Substitutions in an antibody Fv against a blue copper domain protein

The target was a blue (type 1) copper domain-containing protein from Chitinophagaceae, possibly a single domain of it. The site addressed by the binder, an antibody Fv, consisted mostly of loops.

Target sequence: MKFSIGSLTVSSGTTVTWINDDDMAHTVTADDNSFNSGSLKKGDSYKHTFSGAGTYPYHCTFHPTMKANVVVSY

Starting Fv: VH: QVQLVQSGAEVKKPGASVKVSCKASGYTFTDAPINWVRQAPGQGLEWMGDIYILAGYIQYDKKFQGRVTMTRDTSISTAYMELSRLRSDDTAVYYCARRSDEDEDTLSMAVWGQGTTVTVSS VL: DIQMTQSPSFLSASVGDRVTITCRASQGIGDDLAWYQQKPEKAPKRLIYAADTLQSGVPSRFSGSGSGTEFTLTISSLQPEDFATYYCQQAKIAPYTFGQGTKLEIK

Backbone model:
């Protein structure tokens, strides 16, 4: 069980969209709790806009070993 | 068989701290978070926070932010909740709880500890 | 945070009655709703999760329905052991808030 992209690099101000295409529920939950999709069922989506430069690790609360990050560059 | 067994009742003075333990058996301790829920006498249930055992991720309800600390010791399959600067309105039964290993579509809690009564009085 | 409001807070009924308890969420939660039964001095027992999925071992007289913001728990024919307090809980996003409870008493 894993996110389709383990590390995604984007520029400041980019909106990232997650779509759950699995039969299982997932979340997109920042490790520092700064963003949280809540439970996403199959076909649900979640969007978050990244404004500050930095690395934003996140995980699934249903599946704690399922993790990835977003790297925001200037 | 799946169990969460909590530490015994506590009586505390205002200003003190309390640390409640929750020992898991019959499940793989690291597979699901431990939730903490309290219930004041005659009142409803109040979610306090959870801790994800393997990775150590923690969420607290903002009401308890700054007074609650949730930890675990994987070597003895035990989770802990510590509440500091106790007030009389912290008098409650404190439960630990977790979802079932079979739960795929819910973060709600199938398995509950027996509860720990904490009394805070002068 | 998502507020959960139960109705009614108090219900008096007789054995054999059909009972309906409602729960309203302040925001949409899809089907991420659980129902619990609690008897005096006991931990809560999960009856229903995902709005309408019956927990294994729970009698079929219990059923759940709803999605979004409006949910119901129905007991089709009350039994003596069903007199308890019932709570809903949203399980979509932390903090996983509970309703205030519905106390079901013998008439």

All structures and outcomes were computed, and none was confirmed by experiment. Heavy and light chain residues carry the prefixes H: and L:, target residues have no prefix, and numbering is sequential along each chain. Each variant was made from, and compared with, the best design so far, called the template.

In the starting model, the heavy chain lay against H59, T61, F62 and P64 and also reached A25, D31 and N33. The light chain met N36, G38, S39 and K41.

Relative to the template, H:Q59L in CDR-H2 was predicted to disfavor complex formation. The glutamine had grazed N33 and N36, whereas leucine rested against N33 alone. An amide probably suited these two polar asparagines better than a hydrocarbon did.

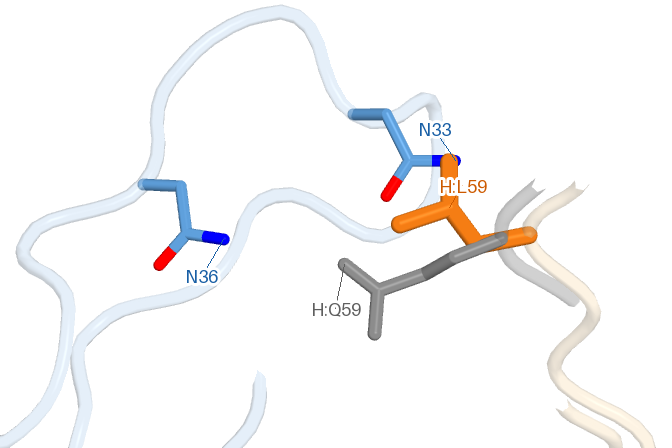
H:Q59L beside N33 and N36, with the old side chain in gray, the new one in orange and target residues in blue. These views use one predicted model apiece and draw its polar contacts as dashes; the text follows the consensus of the predictions, so the two can differ.

The binder bearing H:A32V in CDR-H1 performed like the template in the prediction. Neither side chain made a lasting target contact. Elsewhere H:D105 gained packing against A25, without evident benefit, and alanine was kept.

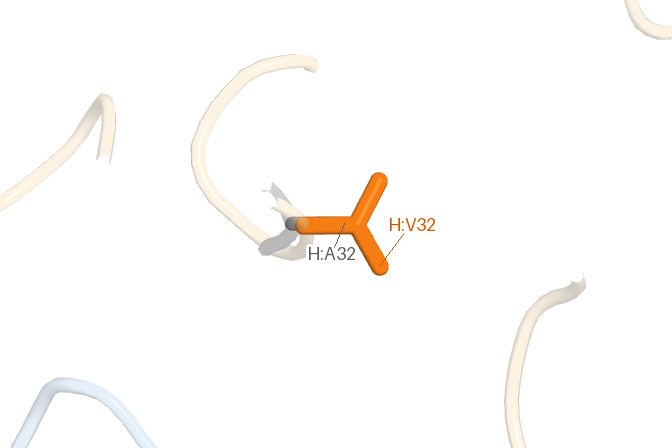
H:A32V, with no target residue near enough to be drawn.

With H:Y57F in CDR-H2, the complex was expected to be less stable. Phenylalanine lay against D31 and H59 as tyrosine had, and H:E104 gained a contact with M24. The hydroxyl appeared to matter, although these contacts did not show why.

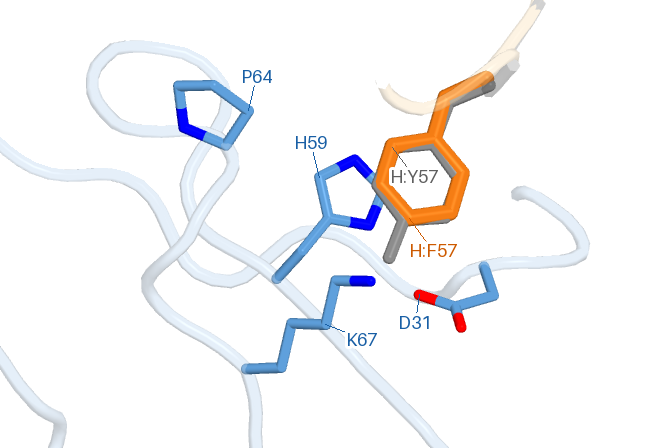
H:Y57F with D31, H59, P64 and K67.

L:D32K in CDR-L1 was predicted to disfavor complex formation strongly. The aspartate had formed a salt bridge with K41, and the variant could not be placed reliably on the target. Reversing the charge presumably turned an attraction into repulsion between two lysines.

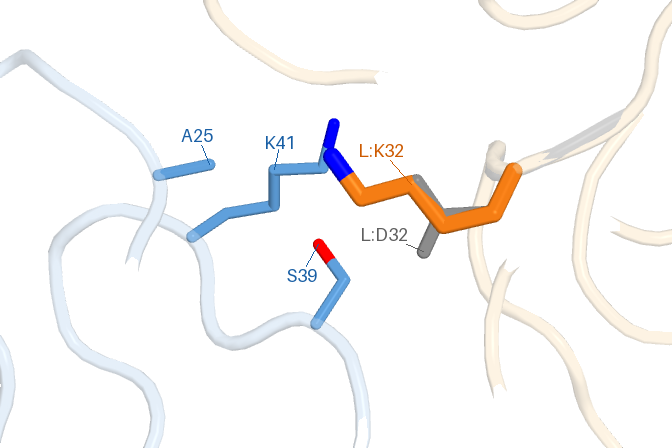
L:D32K laid onto the template's pose, with A25, S39 and K41.

The binder bearing H:R99E in CDR-H3 fell far below the template in the modelling. Arginine had leaned on F62 and hydrogen bonded to its backbone, while glutamate yielded no trustworthy binding mode. Being shorter and normally unable to donate a hydrogen bond, it probably could not fill either role.

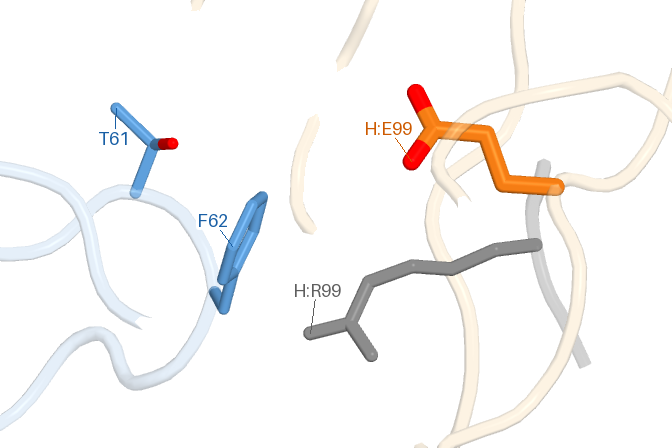
H:R99E with T61 and F62.

Once the binder acquired L:G30S in CDR-L1, the complex was predicted to be more stable. Glycine had made no lasting contact, and serine just brushed K41. So light a touch explained little, but serine may have steadied the loop that presented L:D31 and L:D32 to that lysine. This variant became the template.

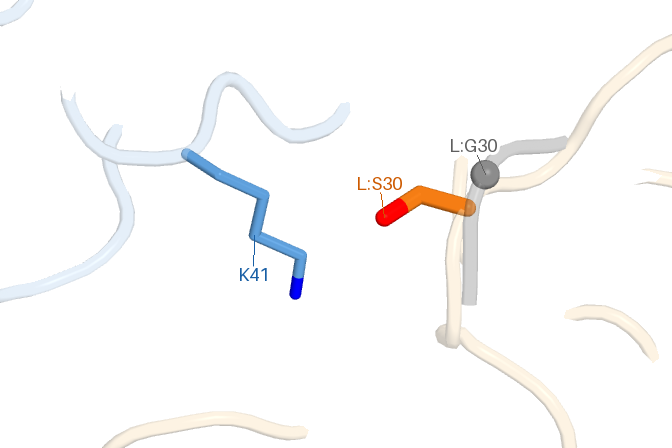
L:G30S with K41.

Relative to the new template, H:I53P in CDR-H2 seemed to favor complex formation in the model. Neither residue engaged the target, but H:Y57 gained a hydrogen bond to the P64 backbone and H:L107 gained packing against T61. Proline restricts the backbone, so it may have helped by shaping the loop. The substitution was carried forward.

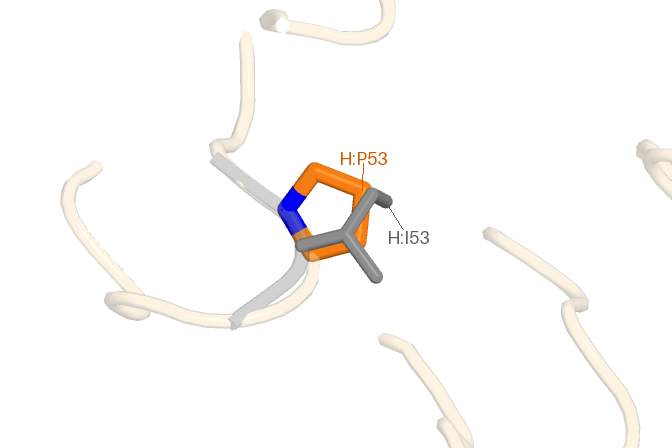
H:I53P, with no target residue within drawing range.

The binder bearing H:Y57F + L:I93F underperformed the template by a wide computed margin. H:Y57 had contacted D31, H59 and P64, and L:I93 in CDR-L3 had rested on N36 and G38. The variant had no dependable placement. H:Y57F had already been unfavorable on an earlier template, and a bulky ring at L:93 may have added crowding, but their shares could not be separated.

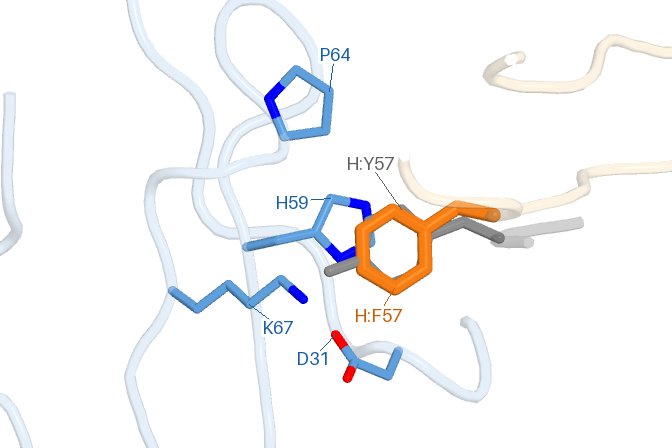
The H:Y57F substitution of this pair, with D31, H59, P64 and K67.

With H:I58T in CDR-H2, the modelled complex was less stable. The backbone hydrogen bond to N33 survived, but contacts shifted elsewhere. H:Y52 lost its bond to T61, and both it and H:D31 left P64. New contacts of H:L54 with P64, H:Y57 with D31 and H:D105 with K41 evidently did not compensate. The isoleucine may have helped hold the loop in position.

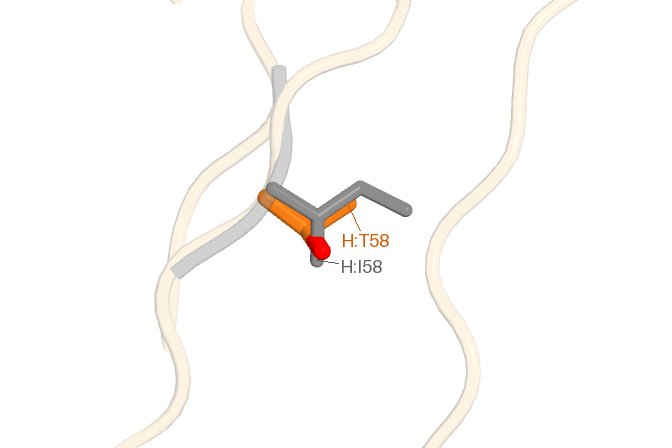
H:I58T, with no target residue close enough to appear.

L:I93V was predicted to disfavor complex formation sharply. Valine still touched N36 and G38, but H:L107 lost its packing against T61 and L:D32 lost a hydrogen bond to S39. Removing one methylene may have altered how the whole Fv sat, although the local contacts did not account for so large a loss.

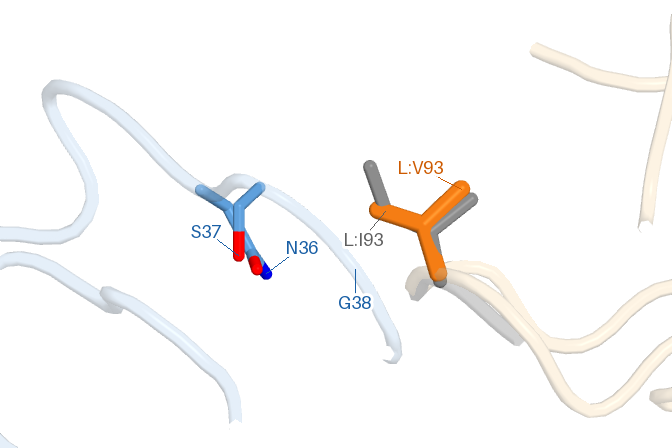
L:I93V with N36, S37 and G38.

The binder bearing H:Y52D + L:I93V underperformed the template in the prediction. In CDR-H2, aspartate kept the tyrosine's contact with P64 but gave up T61, while valine stayed on N36 and G38. H:L54 replaced H:D31 against P64, and the hydrogen bonds from H:Y57 to P64 and L:D32 to S39 disappeared. The loss was smaller than with L:I93V alone, suggesting that H:Y52 was replaceable.

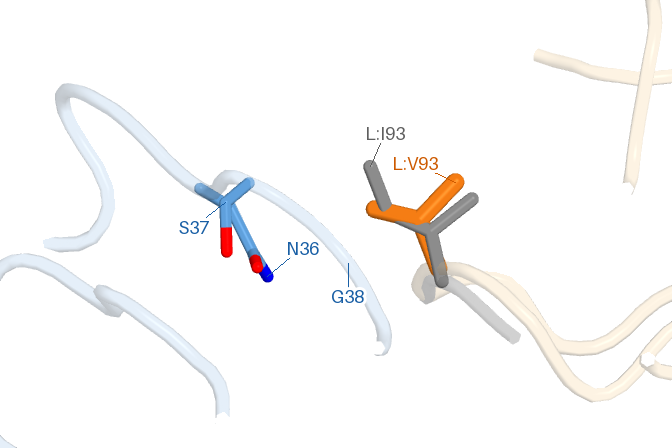
The L:I93V substitution of this pair, with N36, S37 and G38.

With H:D105V + L:I93Y, the complex was expected to be much less stable. In CDR-H3, valine met K41, whereas aspartate had skimmed M24, A25 and F62. Tyrosine at L:93 kept G38 but traded N36 for S37. H:E104 gained contacts with M24 and A25, and H:Y57 lost its bond to P64. A poorly fitting ring was a plausible cause, but neither substitution was tested alone.

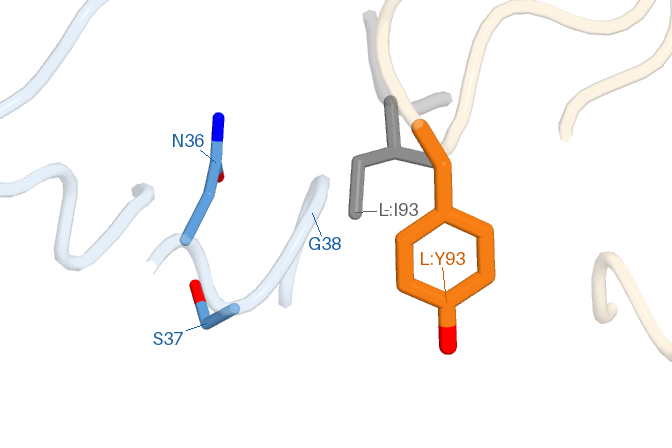
L:I93Y with N36, S37 and G38.

Relative to the template, H:Y57N was computed to disfavor complex formation greatly. Asparagine retained only H59, giving up the packing against D31 and P64 and the hydrogen bond to the P64 backbone. Together with the phenylalanine result, this suggested that the position needed both a ring and a polar tip.

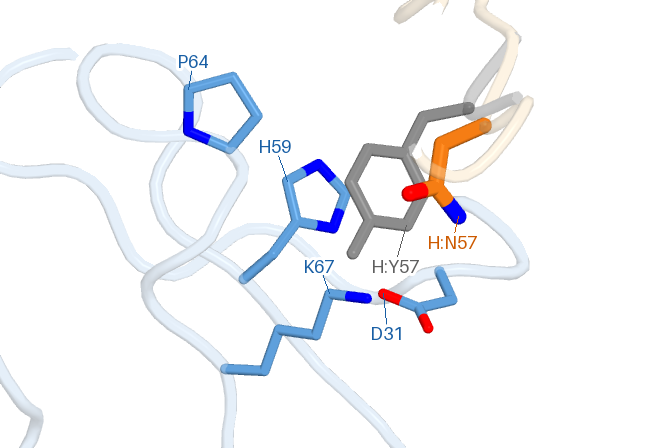
H:Y57N with D31, H59, P64 and K67.

The binder bearing H:Q59Y + L:I93T was predicted to underperform the template. Tyrosine settled against N33, where glutamine had lightly touched both N33 and N36. Threonine exchanged the isoleucine's packing for a hydrogen bond to N36, while H:D105 gained contact with A25 and L:K92 with G38. Either substitution could have caused the loss, and a new hydrogen bond was no guarantee of improvement.

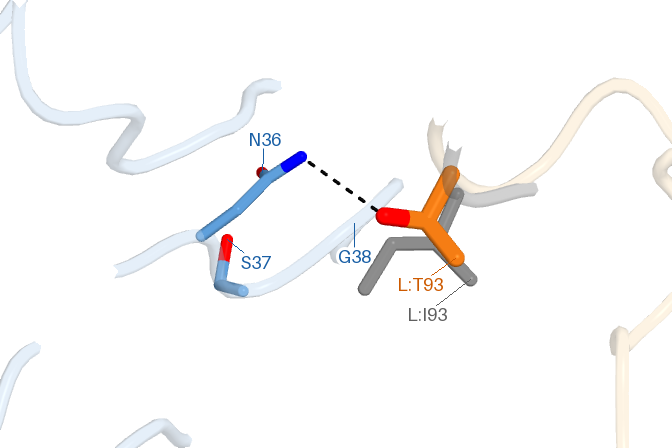
L:I93T with N36, S37 and G38.

Once the binder acquired H:Y52S + H:A55M, both in CDR-H2, the complex was predicted to be more stable. Serine gave up the tyrosine's contacts with T61 and P64, while methionine reached K67 from a position where alanine had only grazed P64. H:L54 moved against P64 as H:D31 and H:Y57 lost their contacts there. The smaller residue may have let the loop repack while the longer one extended its reach, but neither could be credited alone. The pair entered the template.

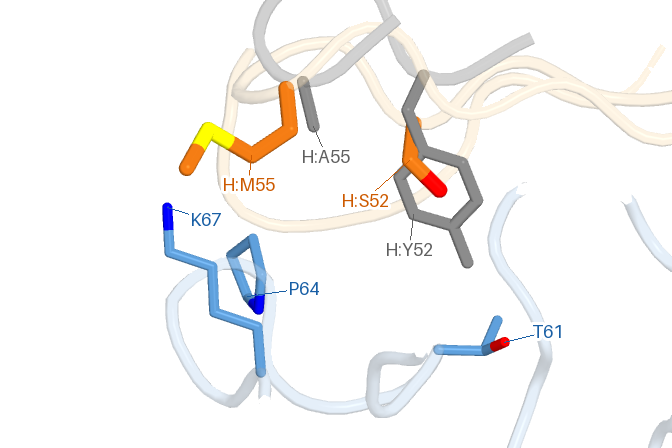
H:Y52S + H:A55M with T61, P64 and K67.

H:L107S in CDR-H3 seemed to leave modelled complex formation unaffected. Leucine had covered T61 and F62, whereas serine scarcely reached F62. Neighbors may have compensated, since H:D105 gained packing against A25 and F62 and the H:E104 backbone bonded to the target's H63. Leucine was retained.

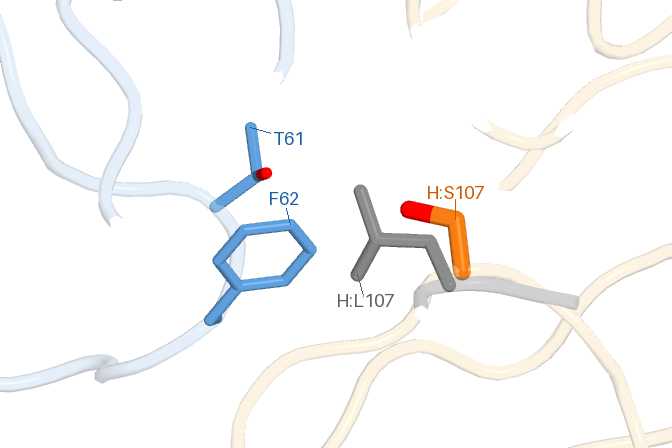
H:L107S with T61 and F62.

The binder bearing L:A94S in CDR-L3 performed like the template in the calculation. Both side chains made only glancing contact with N36, so the hydroxyl appeared to add little. H:M55 lost its contact with K67, and the template was unchanged.

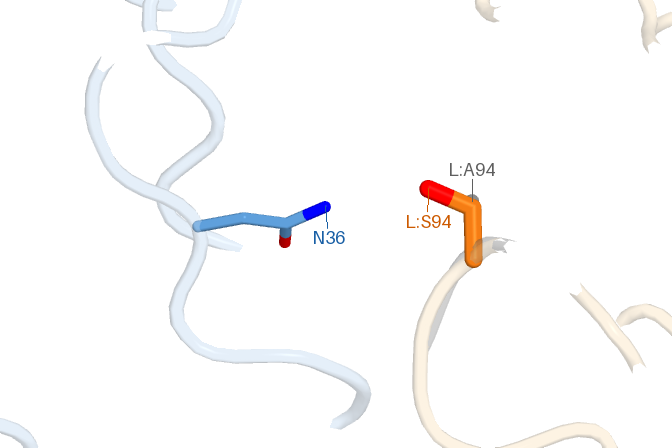
L:A94S with N36.

With L:A94T, the complex was expected to be about as stable as before, and alanine again stayed. Threonine likewise only brushed N36, and H:M55 again left K67. Losing that contact twice without a clear penalty suggested that it was not essential.

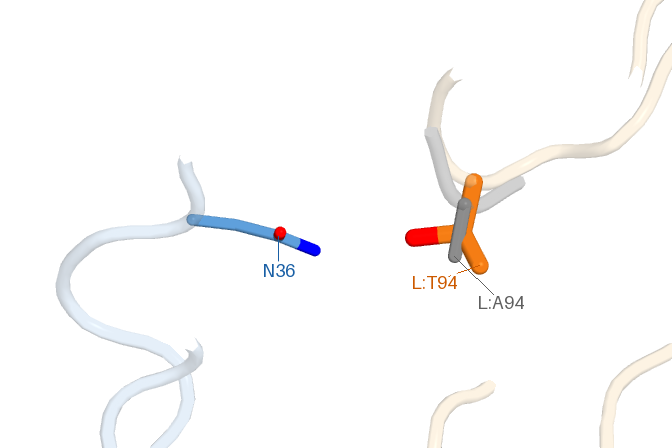
L:A94T with N36.

The best design overall carried H:Y52S + H:I53P + H:A55M + L:G30S. It was predicted to bind far better than the starting Fv, and its interface was modelled with confidence.

Final Fv: VH: QVQLVQSGAEVKKPGASVKVSCKASGYTFTDAPINWVRQAPGQGLEWMGDISPLMGYIQYDKKFQGRVTMTRDTSISTAYMELSRLRSDDTAVYYCARRSDEDEDTLSMAVWGQGTTVTVSS VL: DIQMTQSPSFLSASVGDRVTITCRASQGISDDLAWYQQKPEKAPKRLIYAADTLQSGVPSRFSGSGSGTEFTLTISSLQPEDFATYYCQQAKIAPYTFGQGTKLEIK

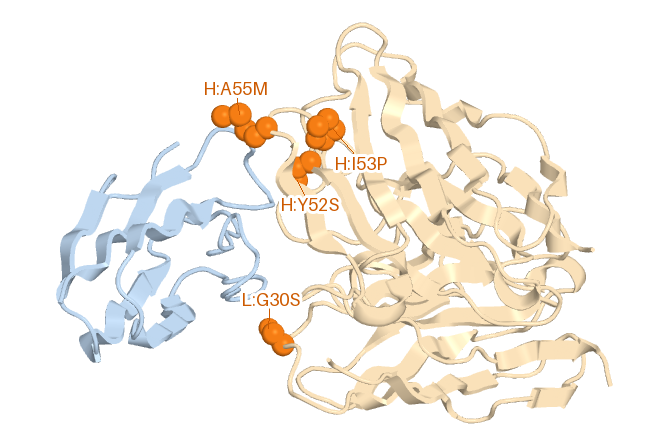
The whole final complex, with the target in pale blue, the binder in pale orange and side chains that differ from the start as orange spheres.

Against this target, the predictions favored four anchors: tyrosine at H:57 against D31 and H59, arginine at H:99 bonding to the F62 backbone, aspartate at L:32 joining L:D31 in salt bridges to K41, and isoleucine at L:93 over N36 and G38. Backbone hydrogen bonds from H:I58 to N33 and L:K92 to S39 accompanied them. Isoleucine was preferred to threonine at H:58, and glutamine to leucine at H:59, where it bonded to N36 in the final model.

The predicted gains came from around these anchors: serine at L:30, proline at H:53, and a small serine at H:52 paired with a long methionine at H:55. H:32, H:107 and L:94 tolerated the substitutions tried. The predictions argued against reversing the charge at L:32 or H:99, removing the ring or hydroxyl at H:57, and replacing L:I93, where even valine was costly.